# Designing a minibinder against a DUF4160 protein

The target is a bacterial DUF4160 domain-containing protein.

Target sequence: MPTVLNVFGYRFFFYSNDHDPPHIHVEKGNATAKFLLRPIELVKSKGFGAKDLKEIRKFIELYQLTLERSWNEYFDNK

Starting binder sequence: DNIFIEGAIIIMLLQRAFPAPRIQNYWQQRFEEIIMRNRDNSARLRRELERLIDELERREASTPRQRRLIREMRRAVREYFRRNA

Folding the sequences together gives this model.
Amino acid sequence: MPTVLNVFGYRFFFYSNDHDPPHIHVEKGNATAKFLLRPIELVKSKGFGAKDLKEIRKFIELYQLTLERSWNEYFDNK
Amino acid sequence: DNIFIEGAIIIMLLQRAFPAPRIQNYWQQRFEEIIMRNRDNSARLRRELERLIDELERREASTPRQRRLIREMRRAVREYFRRNA
């Protein structure tokens, strides 16, 4: 479980057992969500409100190149 | 418009410049606190961010790469306040 980013209480990470298209998991407190990266799309969410999900999407948009690069570096080198 | 986006840029640059978790966590917490506490006062927010970036550079920066990333942090602050003046 590489942690890619931690910002304003949101943790962004992915799992090492990945067979899915590039994606990122987000958690804050008890809330969790999963987004695809190409294109950026919410897959599922638990505990986040609509305002939180909009903010999370903006963070993913901002960090998209970083998230994709971290994904490629982790999985392409293994 | 959204200081949290600019805050996230600053924090991303911090994480790139200082990969050690203890250093990242300490400074990131301070940046987040300044932003949360001062988001409703633009002049104070800018002043506190600039002051914190100066302190970060003085206490932690030791390489040209780290100083370049800190210059990018300062640019992000200036750009935000120029757009939201």
């Amino acid at each position: 479980m590489p942690t890619v980013l931690n910002v304003f209480g949101y943790r962004f990470f992915f799992y090492s057992n990945d067979h899915d298209p590039p994606h990122i998991h987000v958690e804050k407190g008890n809330a969790t969500a999963k987004f695809l990266l190409r294109p950026i799309e919410l897959v599922k969410s638990k505990g986040f409100g609509a305002k939180d999900l909009k903010e999370i999407r903006k963070f993913i948009e901002l960090y998209q190149l970083t998230l994709e690069r971290s994904w490629n570096e982790y999985f392409d080198n293994k | 418009d959204n200081i949290f986006i600019e805050g996230a840029i600053i924090i991303m640059l911090l994480q790139r410049a200082f990969p050690a978790p203890r250093i990242q966590n300490y400074w990131q917490q301070r940046f987040e606190e300044i932003i949360m506490r001062n988001r409703d006062n633009s002049a104070r927010l800018r002043r506190e961010l600039e002051r914190l970036i100066d302190e970060l550079e003085r206490r932690e920066a030791s390489t040209p790469r780290q100083r370049r990333l800190i210059r990018e942090m300062r640019r992000a602050v200036r750009e935000y306040f120029r757009r939201n003046a």

All structures and binding outcomes here are computed predictions, and none has been measured.

## Along the binder's first helix

The first variant, F4Y/I5M/E32D, ranks worse than the starting design. In the binder's first helix it adds a hydroxyl to a ring and swaps a branched side chain for a flexible one, and in the second it shortens an acid. Neither design settles reliably on the target, so contacts cannot explain the difference. The start remains the working design.

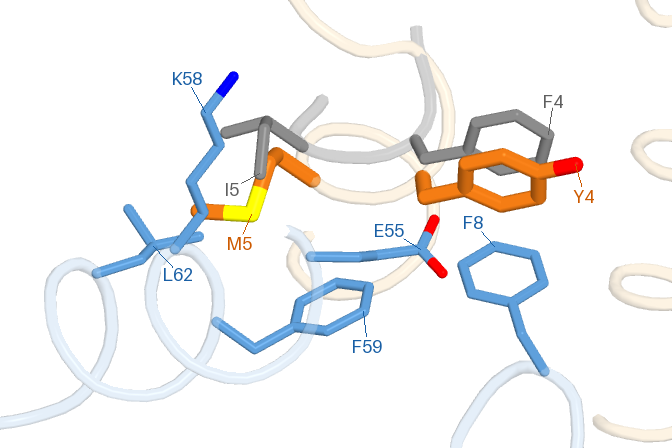
F4Y/I5M near target F8, E55, K58, F59 and L62, with old side chains in gray, new ones in orange and target residues in blue. Only one of the repeated predictions is pictured each time, with dashes for its possible hydrogen bonds; a bond that most other predictions lack is treated as absent in the text.

With G7L/A8I, predicted binding is weaker than for the start. Two very small residues in the first helix become bulky and hydrophobic, which could hinder a close approach, though the placement is again too uncertain to tell. Both replacements are dropped.

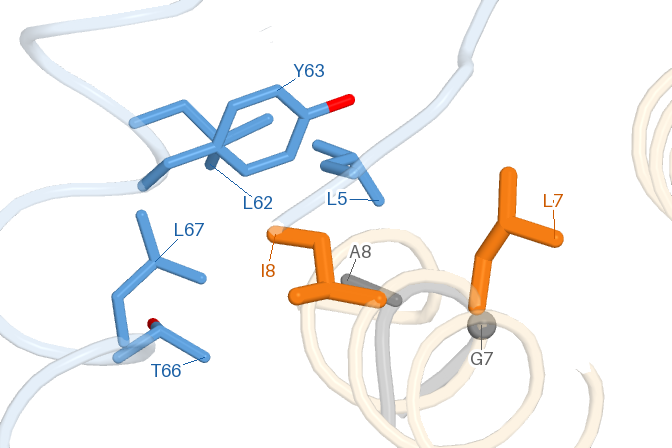
G7L/A8I near target L5, L62, Y63 and T66, with the old binder overlaid on the new pose.

I5T/M12L/Q15K, all in the first helix, is expected to enhance affinity. The binder now takes up a defined position. Its L12 rests against target Y63 and hydrogen-bonds to it through the binder's backbone, while T5 brushes target K58 and L62, and K15 grazes target L5. Leucine against an aromatic ring is a plausible anchor, but this variant cannot divide the credit among three replacements. It becomes the working design.

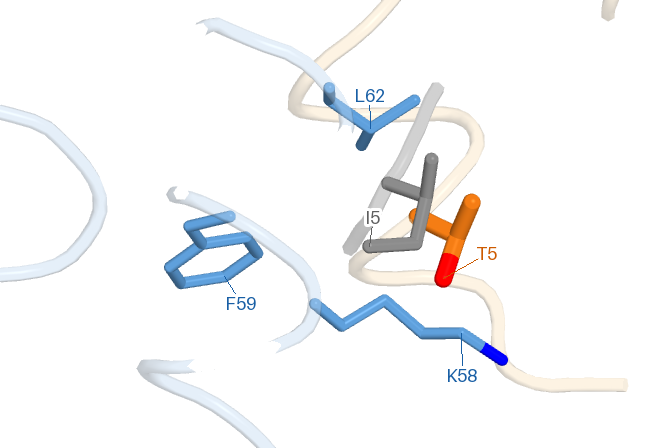
I5T beside target K58, F59 and L62.

## Around target F8 and Y63

Predicted affinity decreases sharply with I11F/E32I. In the working design, binder I11 and E32 both lie against target F8, a loop residue, and E32 also hydrogen-bonds to its backbone. Isoleucine's side chain cannot make that bond, and phenylalanine may crowd the space at position 11. Either could explain why the variant loses its defined placement, and neither is kept.

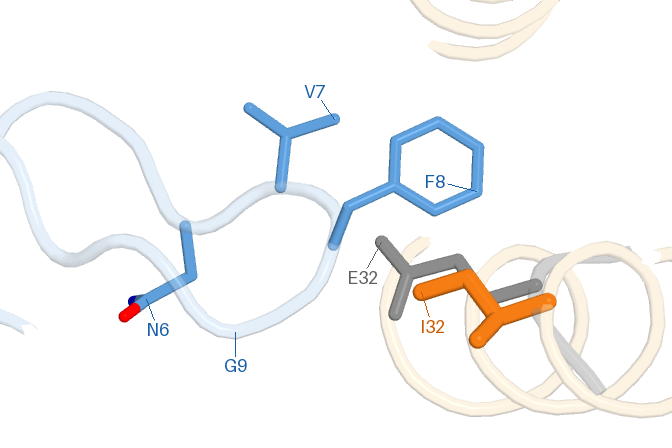
E32I near target N6, V7, F8 and G9, with the variant superimposed on the earlier pose.

L12Q on its own ranks far worse. A polar amide takes the place of the binder leucine that lay against target Y63, and the complex becomes uncertain. The hydrogen bond here came from the binder's backbone, which glutamine also has, so the likelier cause is a poorer side-chain fit against the ring. L12 stays.

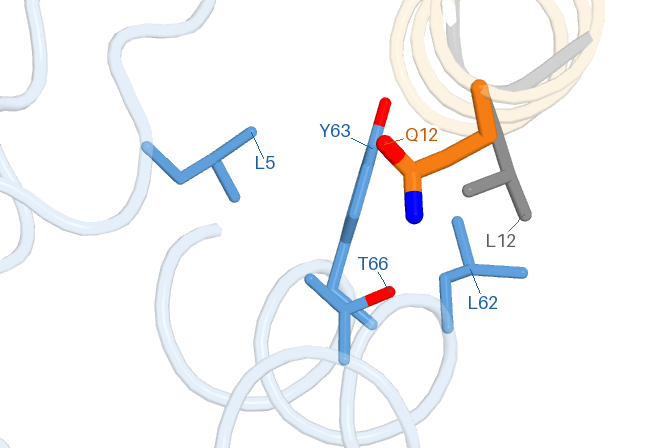
L12Q near target L5, L62, Y63 and T66, overlaid on the earlier pose.

For F4L/I11E/L12E, predicted binding is much weaker. Binder F4 had nestled against target F8 and F59, I11 against F8, and L12 against Y63. The variant shrinks the first and puts negative charges at the other two, leaving no dependable arrangement. Burying acids against aromatic rings is generally costly, although their effect cannot be separated from that of F4L. The working design is unchanged.

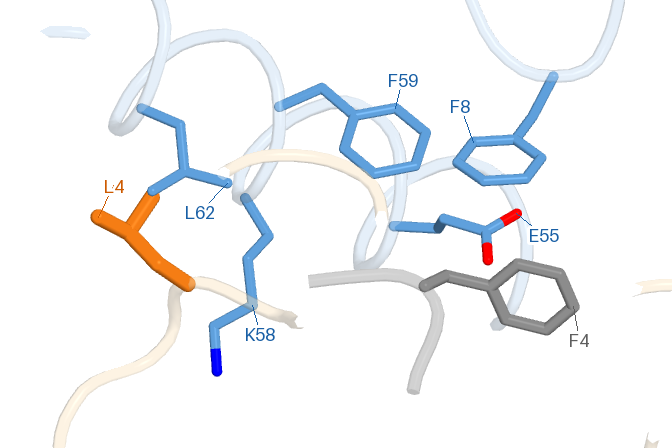
F4L near target F8, E55, K58, F59 and L62, overlaid on the earlier pose.

L12M, which restores the starting residue, is expected to reduce affinity greatly. Methionine is hydrophobic too, yet the defined placement against target Y63 disappears. Greasiness alone therefore seems insufficient, and leucine's compact, branched shape may fit where a flexible chain does not. This isolated reversal suggests that M12L mattered to the earlier gain, and leucine is retained.

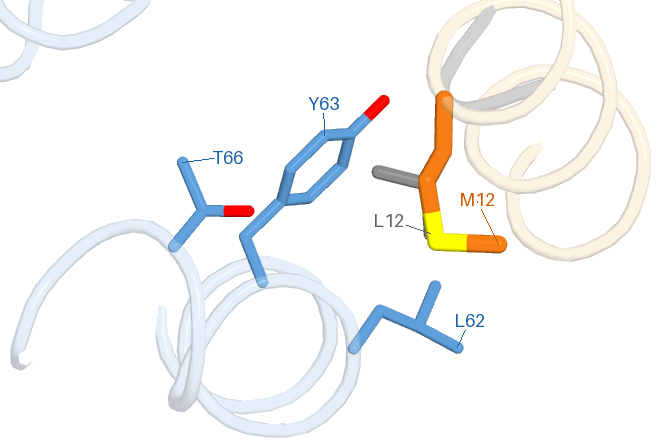
L12M beside target L62, Y63 and T66, overlaid on the earlier pose.

The pair L12F/F18P ranks far below the working design and is set aside. A large, rigid ring replaces the binder leucine at target Y63, while proline constrains a binder loop position that had no consistent contact with the target. The model can no longer place the binder with confidence. A shape mismatch at position 12 would fit the earlier results, but the altered loop may contribute.

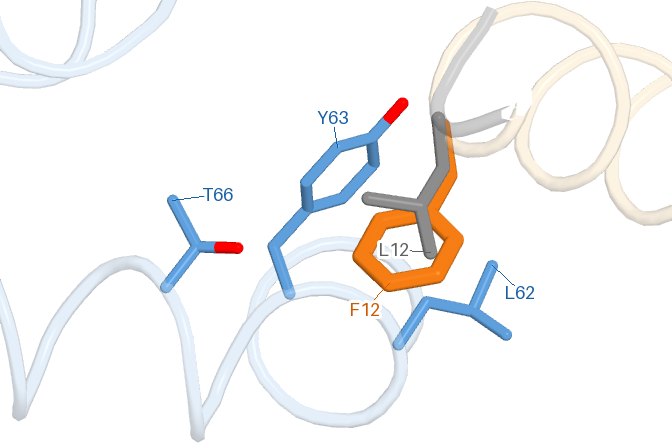
L12F beside target L62, Y63 and T66, overlaid on the earlier pose.

F4Y/E32M brings a large decrease in predicted affinity. It adds a hydroxyl to the binder ring that sat against target F8 and F59, and removes the carboxylate that bonded to the backbone of F8. Methionine offers length but little hydrogen-bonding ability. With both changed and the resulting complex uncertain, neither can be singled out, and F4 and E32 remain.

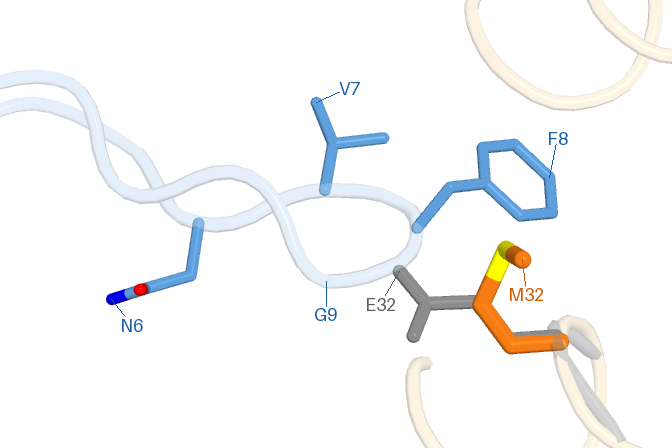
E32M near target N6, V7, F8 and G9, overlaid on the earlier pose.

Predicted binding is also far weaker with G7H/L12A, which leaves the binder without a clear position. Binder G7 only skimmed target F8, and there may be no room for histidine. Alanine, meanwhile, removes most of the side chain that met target Y63. That is consistent with a need for leucine's shape, though it does not isolate it. Neither replacement is adopted.

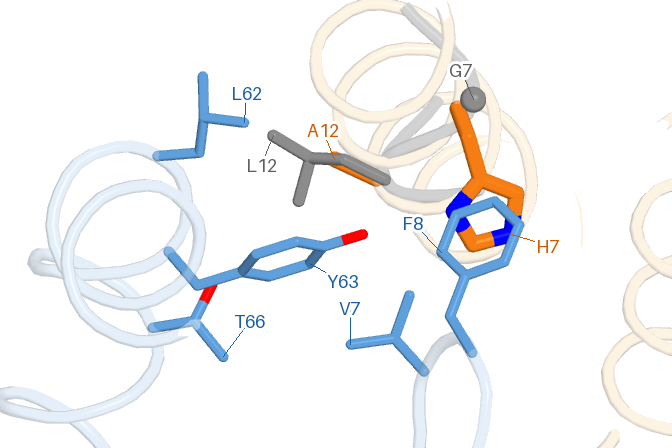
G7H/L12A near target V7, F8, L62, Y63 and T66, overlaid on the earlier pose.

## Target F59 and the strand before F8

F4M/A8E/E32N is expected to reduce affinity substantially. Binder A8 had tucked against target F59 and Y63, with a hydrogen bond from its backbone to Y63, and glutamate brings bulk and charge to that aromatic patch. The variant also gives up the F4 ring and puts a shorter, neutral residue at position 32, both next to target F8. No reliable complex emerges, so the working design stands.

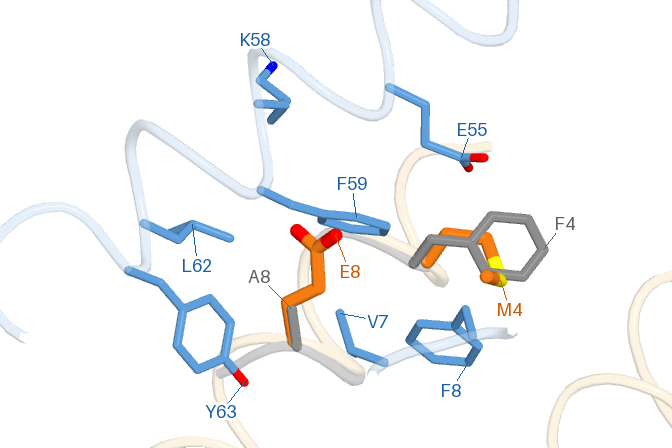
F4M/A8E near target V7, F8, E55, F59 and Y63, overlaid on the earlier pose.

F4Y/T5L/A8I ranks much worse, and its placement is unresolved. All three binder side chains grow: position 4 by target F8 and F59, position 5 at its light contact with target K58 and L62, and position 8 against target F59 and Y63. Isoleucine is uncharged, so if position 8 is responsible both here and with glutamate, size is the likely shared problem. The replacements are discarded.

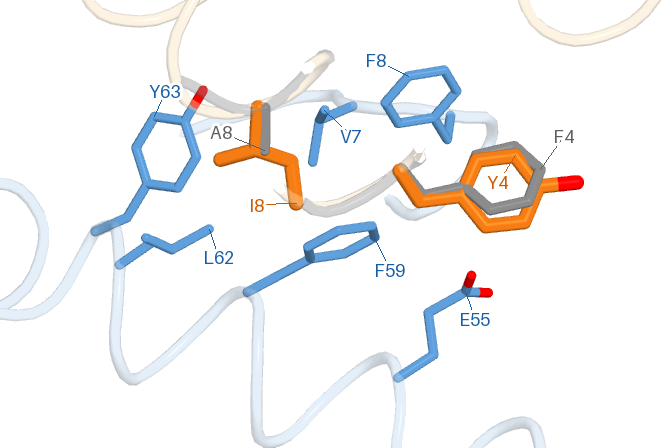
F4Y/A8I near target V7, F8, E55, F59, L62 and Y63, overlaid on the earlier pose.

With G7V/Q28F, predicted affinity decreases steeply. Binder Q28, in the second helix, had hydrogen-bonded to the backbone of N6 in a target strand, which a phenylalanine side chain cannot do. Valine adds bulk next to target F8 and is a mediocre helix former. Either might account for the loss of a settled complex, and both are left behind.

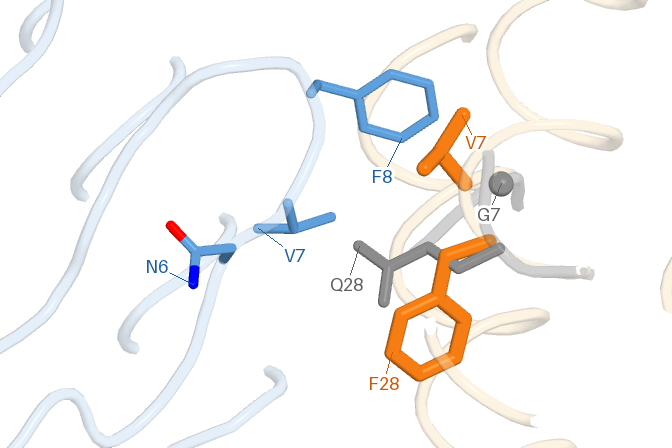
G7V/Q28F near target N6, V7 and F8, overlaid on the earlier pose.

## The binder's N-terminus and its two helices

N2S/W27F ranks better than the working design. Binder S2, in the N-terminal loop, just reaches target E55, as asparagine did. Position 27, in the second helix, makes no lasting target contact as either tryptophan or phenylalanine. The contacts do not explain the gain, and both replacements are carried forward together.

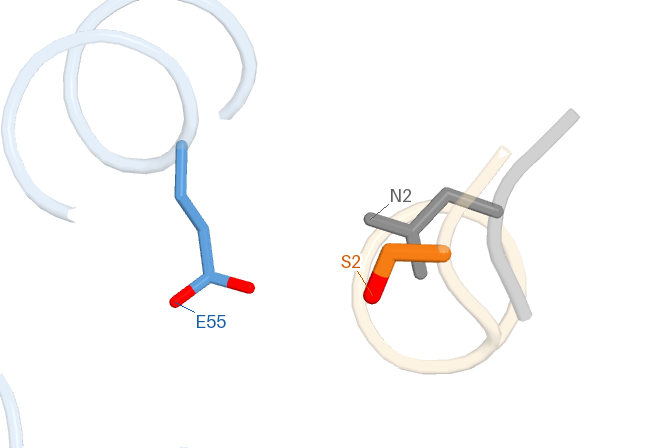
N2S beside target E55.

I9R, in the first helix, is expected to enhance affinity greatly. Binder R9 leans on target L62 as isoleucine did, probably using the hydrocarbon stem of its side chain. The new contacts appear elsewhere: binder D1 forms a salt bridge with target K58, S2 hydrogen-bonds to target E55, and T5 now sits firmly against K58. Arginine may let the binder settle so that its N-terminal end engages the target helix more closely. This becomes the working design.

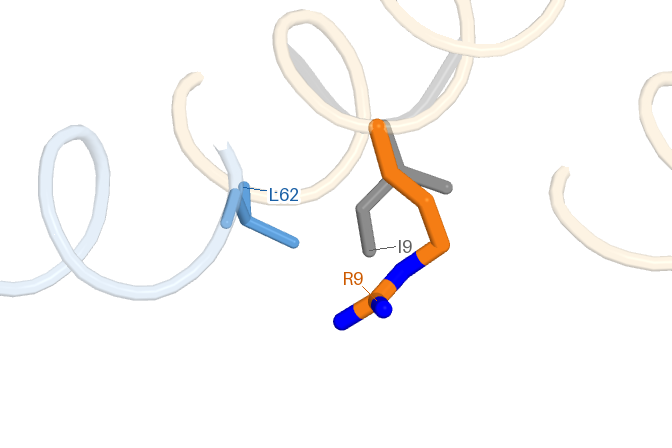
I9R beside target L62.

Predicted binding is far weaker with F4L/A8V/E32L. At this stage binder F4 contacts target F8 and E55, A8 meets target F59 and bonds to Y63 through its backbone, and E32 holds the backbone of target F8. The variant removes a ring, enlarges the alanine and gives up the carboxylate, and the defined complex is lost. Hydrophobic residues seem not to be interchangeable across this surface. None of the three is kept.

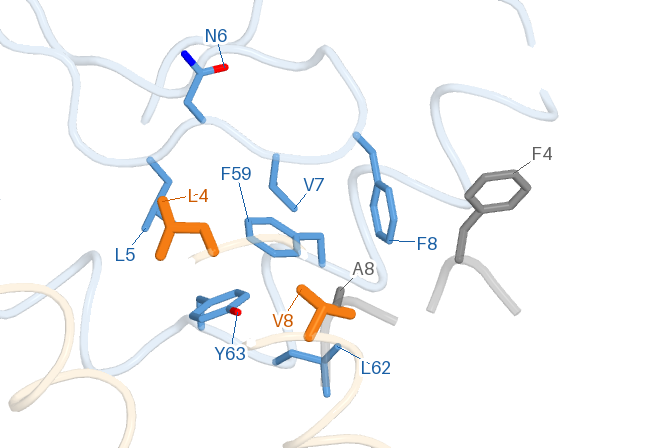
F4L/A8V near target V7, F8, F59, L62 and Y63, overlaid on the earlier pose.

E33A leaves predicted affinity about the same. Binder position 33 adjoins E32 in the second helix, but neither glutamate nor alanine there touches the target consistently, which probably explains the indifference. The working design keeps E33.

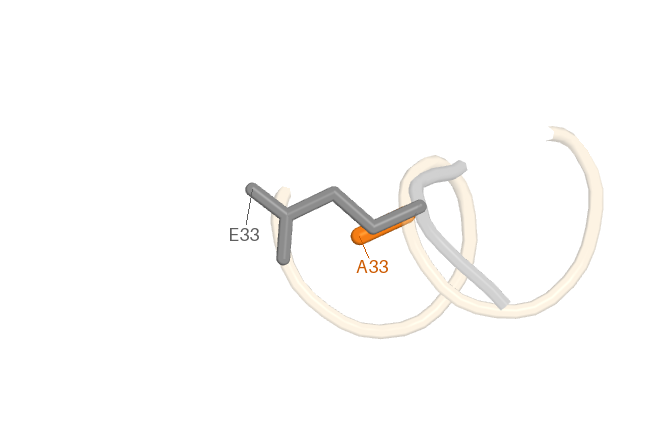
E33A, with no target residue close enough to be drawn.

## What the target wants

The best design carries N2S/I5T/I9R/M12L/Q15K/W27F. It ranks far better than the start, and its interface is predicted with confidence.

Final sequence: DSIFTEGARIILLLKRAFPAPRIQNYFQQRFEEIIMRNRDNSARLRRELERLIDELERREASTPRQRRLIREMRRAVREYFRRNA

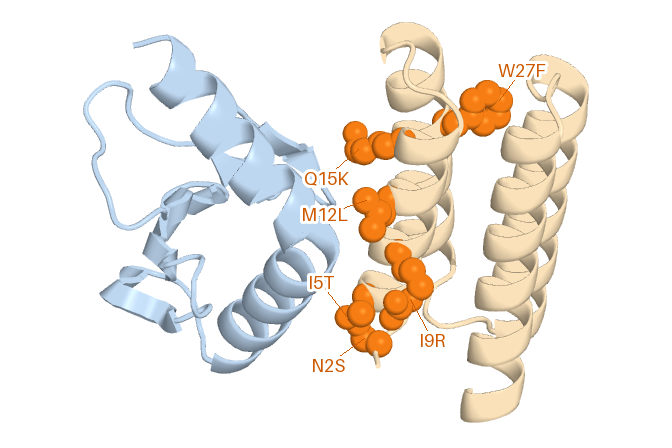
The final complex, with the target in pale blue, the binder in pale orange and side chains that differ from the start as orange spheres.

The predictions favor a close fit to the target's aromatic residues. The clearest preference is for leucine at binder position 12, against target Y63, where both glutamine and methionine rank far worse as single replacements. Binder A8 lies against target F59, while binder F4, I11, E32 and I35 gather around target F8. The favored pattern is a phenyl ring at position 4, small residues at 7 and 8, and an aliphatic side chain at 11, although these positions were only changed in combination.

Polar contacts complete the modelled interface. Binder Q28 and E32 bond to the target backbone at N6 and F8, so both positions appear to need hydrogen-bonding side chains with enough reach. At the N-terminal end, binder D1 pairs with target K58, and the small hydroxyl residues S2 and T5 bond to target E55. Beside target L62, arginine is strongly favored over isoleucine at binder position 9.

The predictions argue against extra bulk at binder positions 7 and 8, acids at 8, 11 and 12, and hydrophobic replacements at 28 and 32, with the caution that all of these were tested alongside other changes.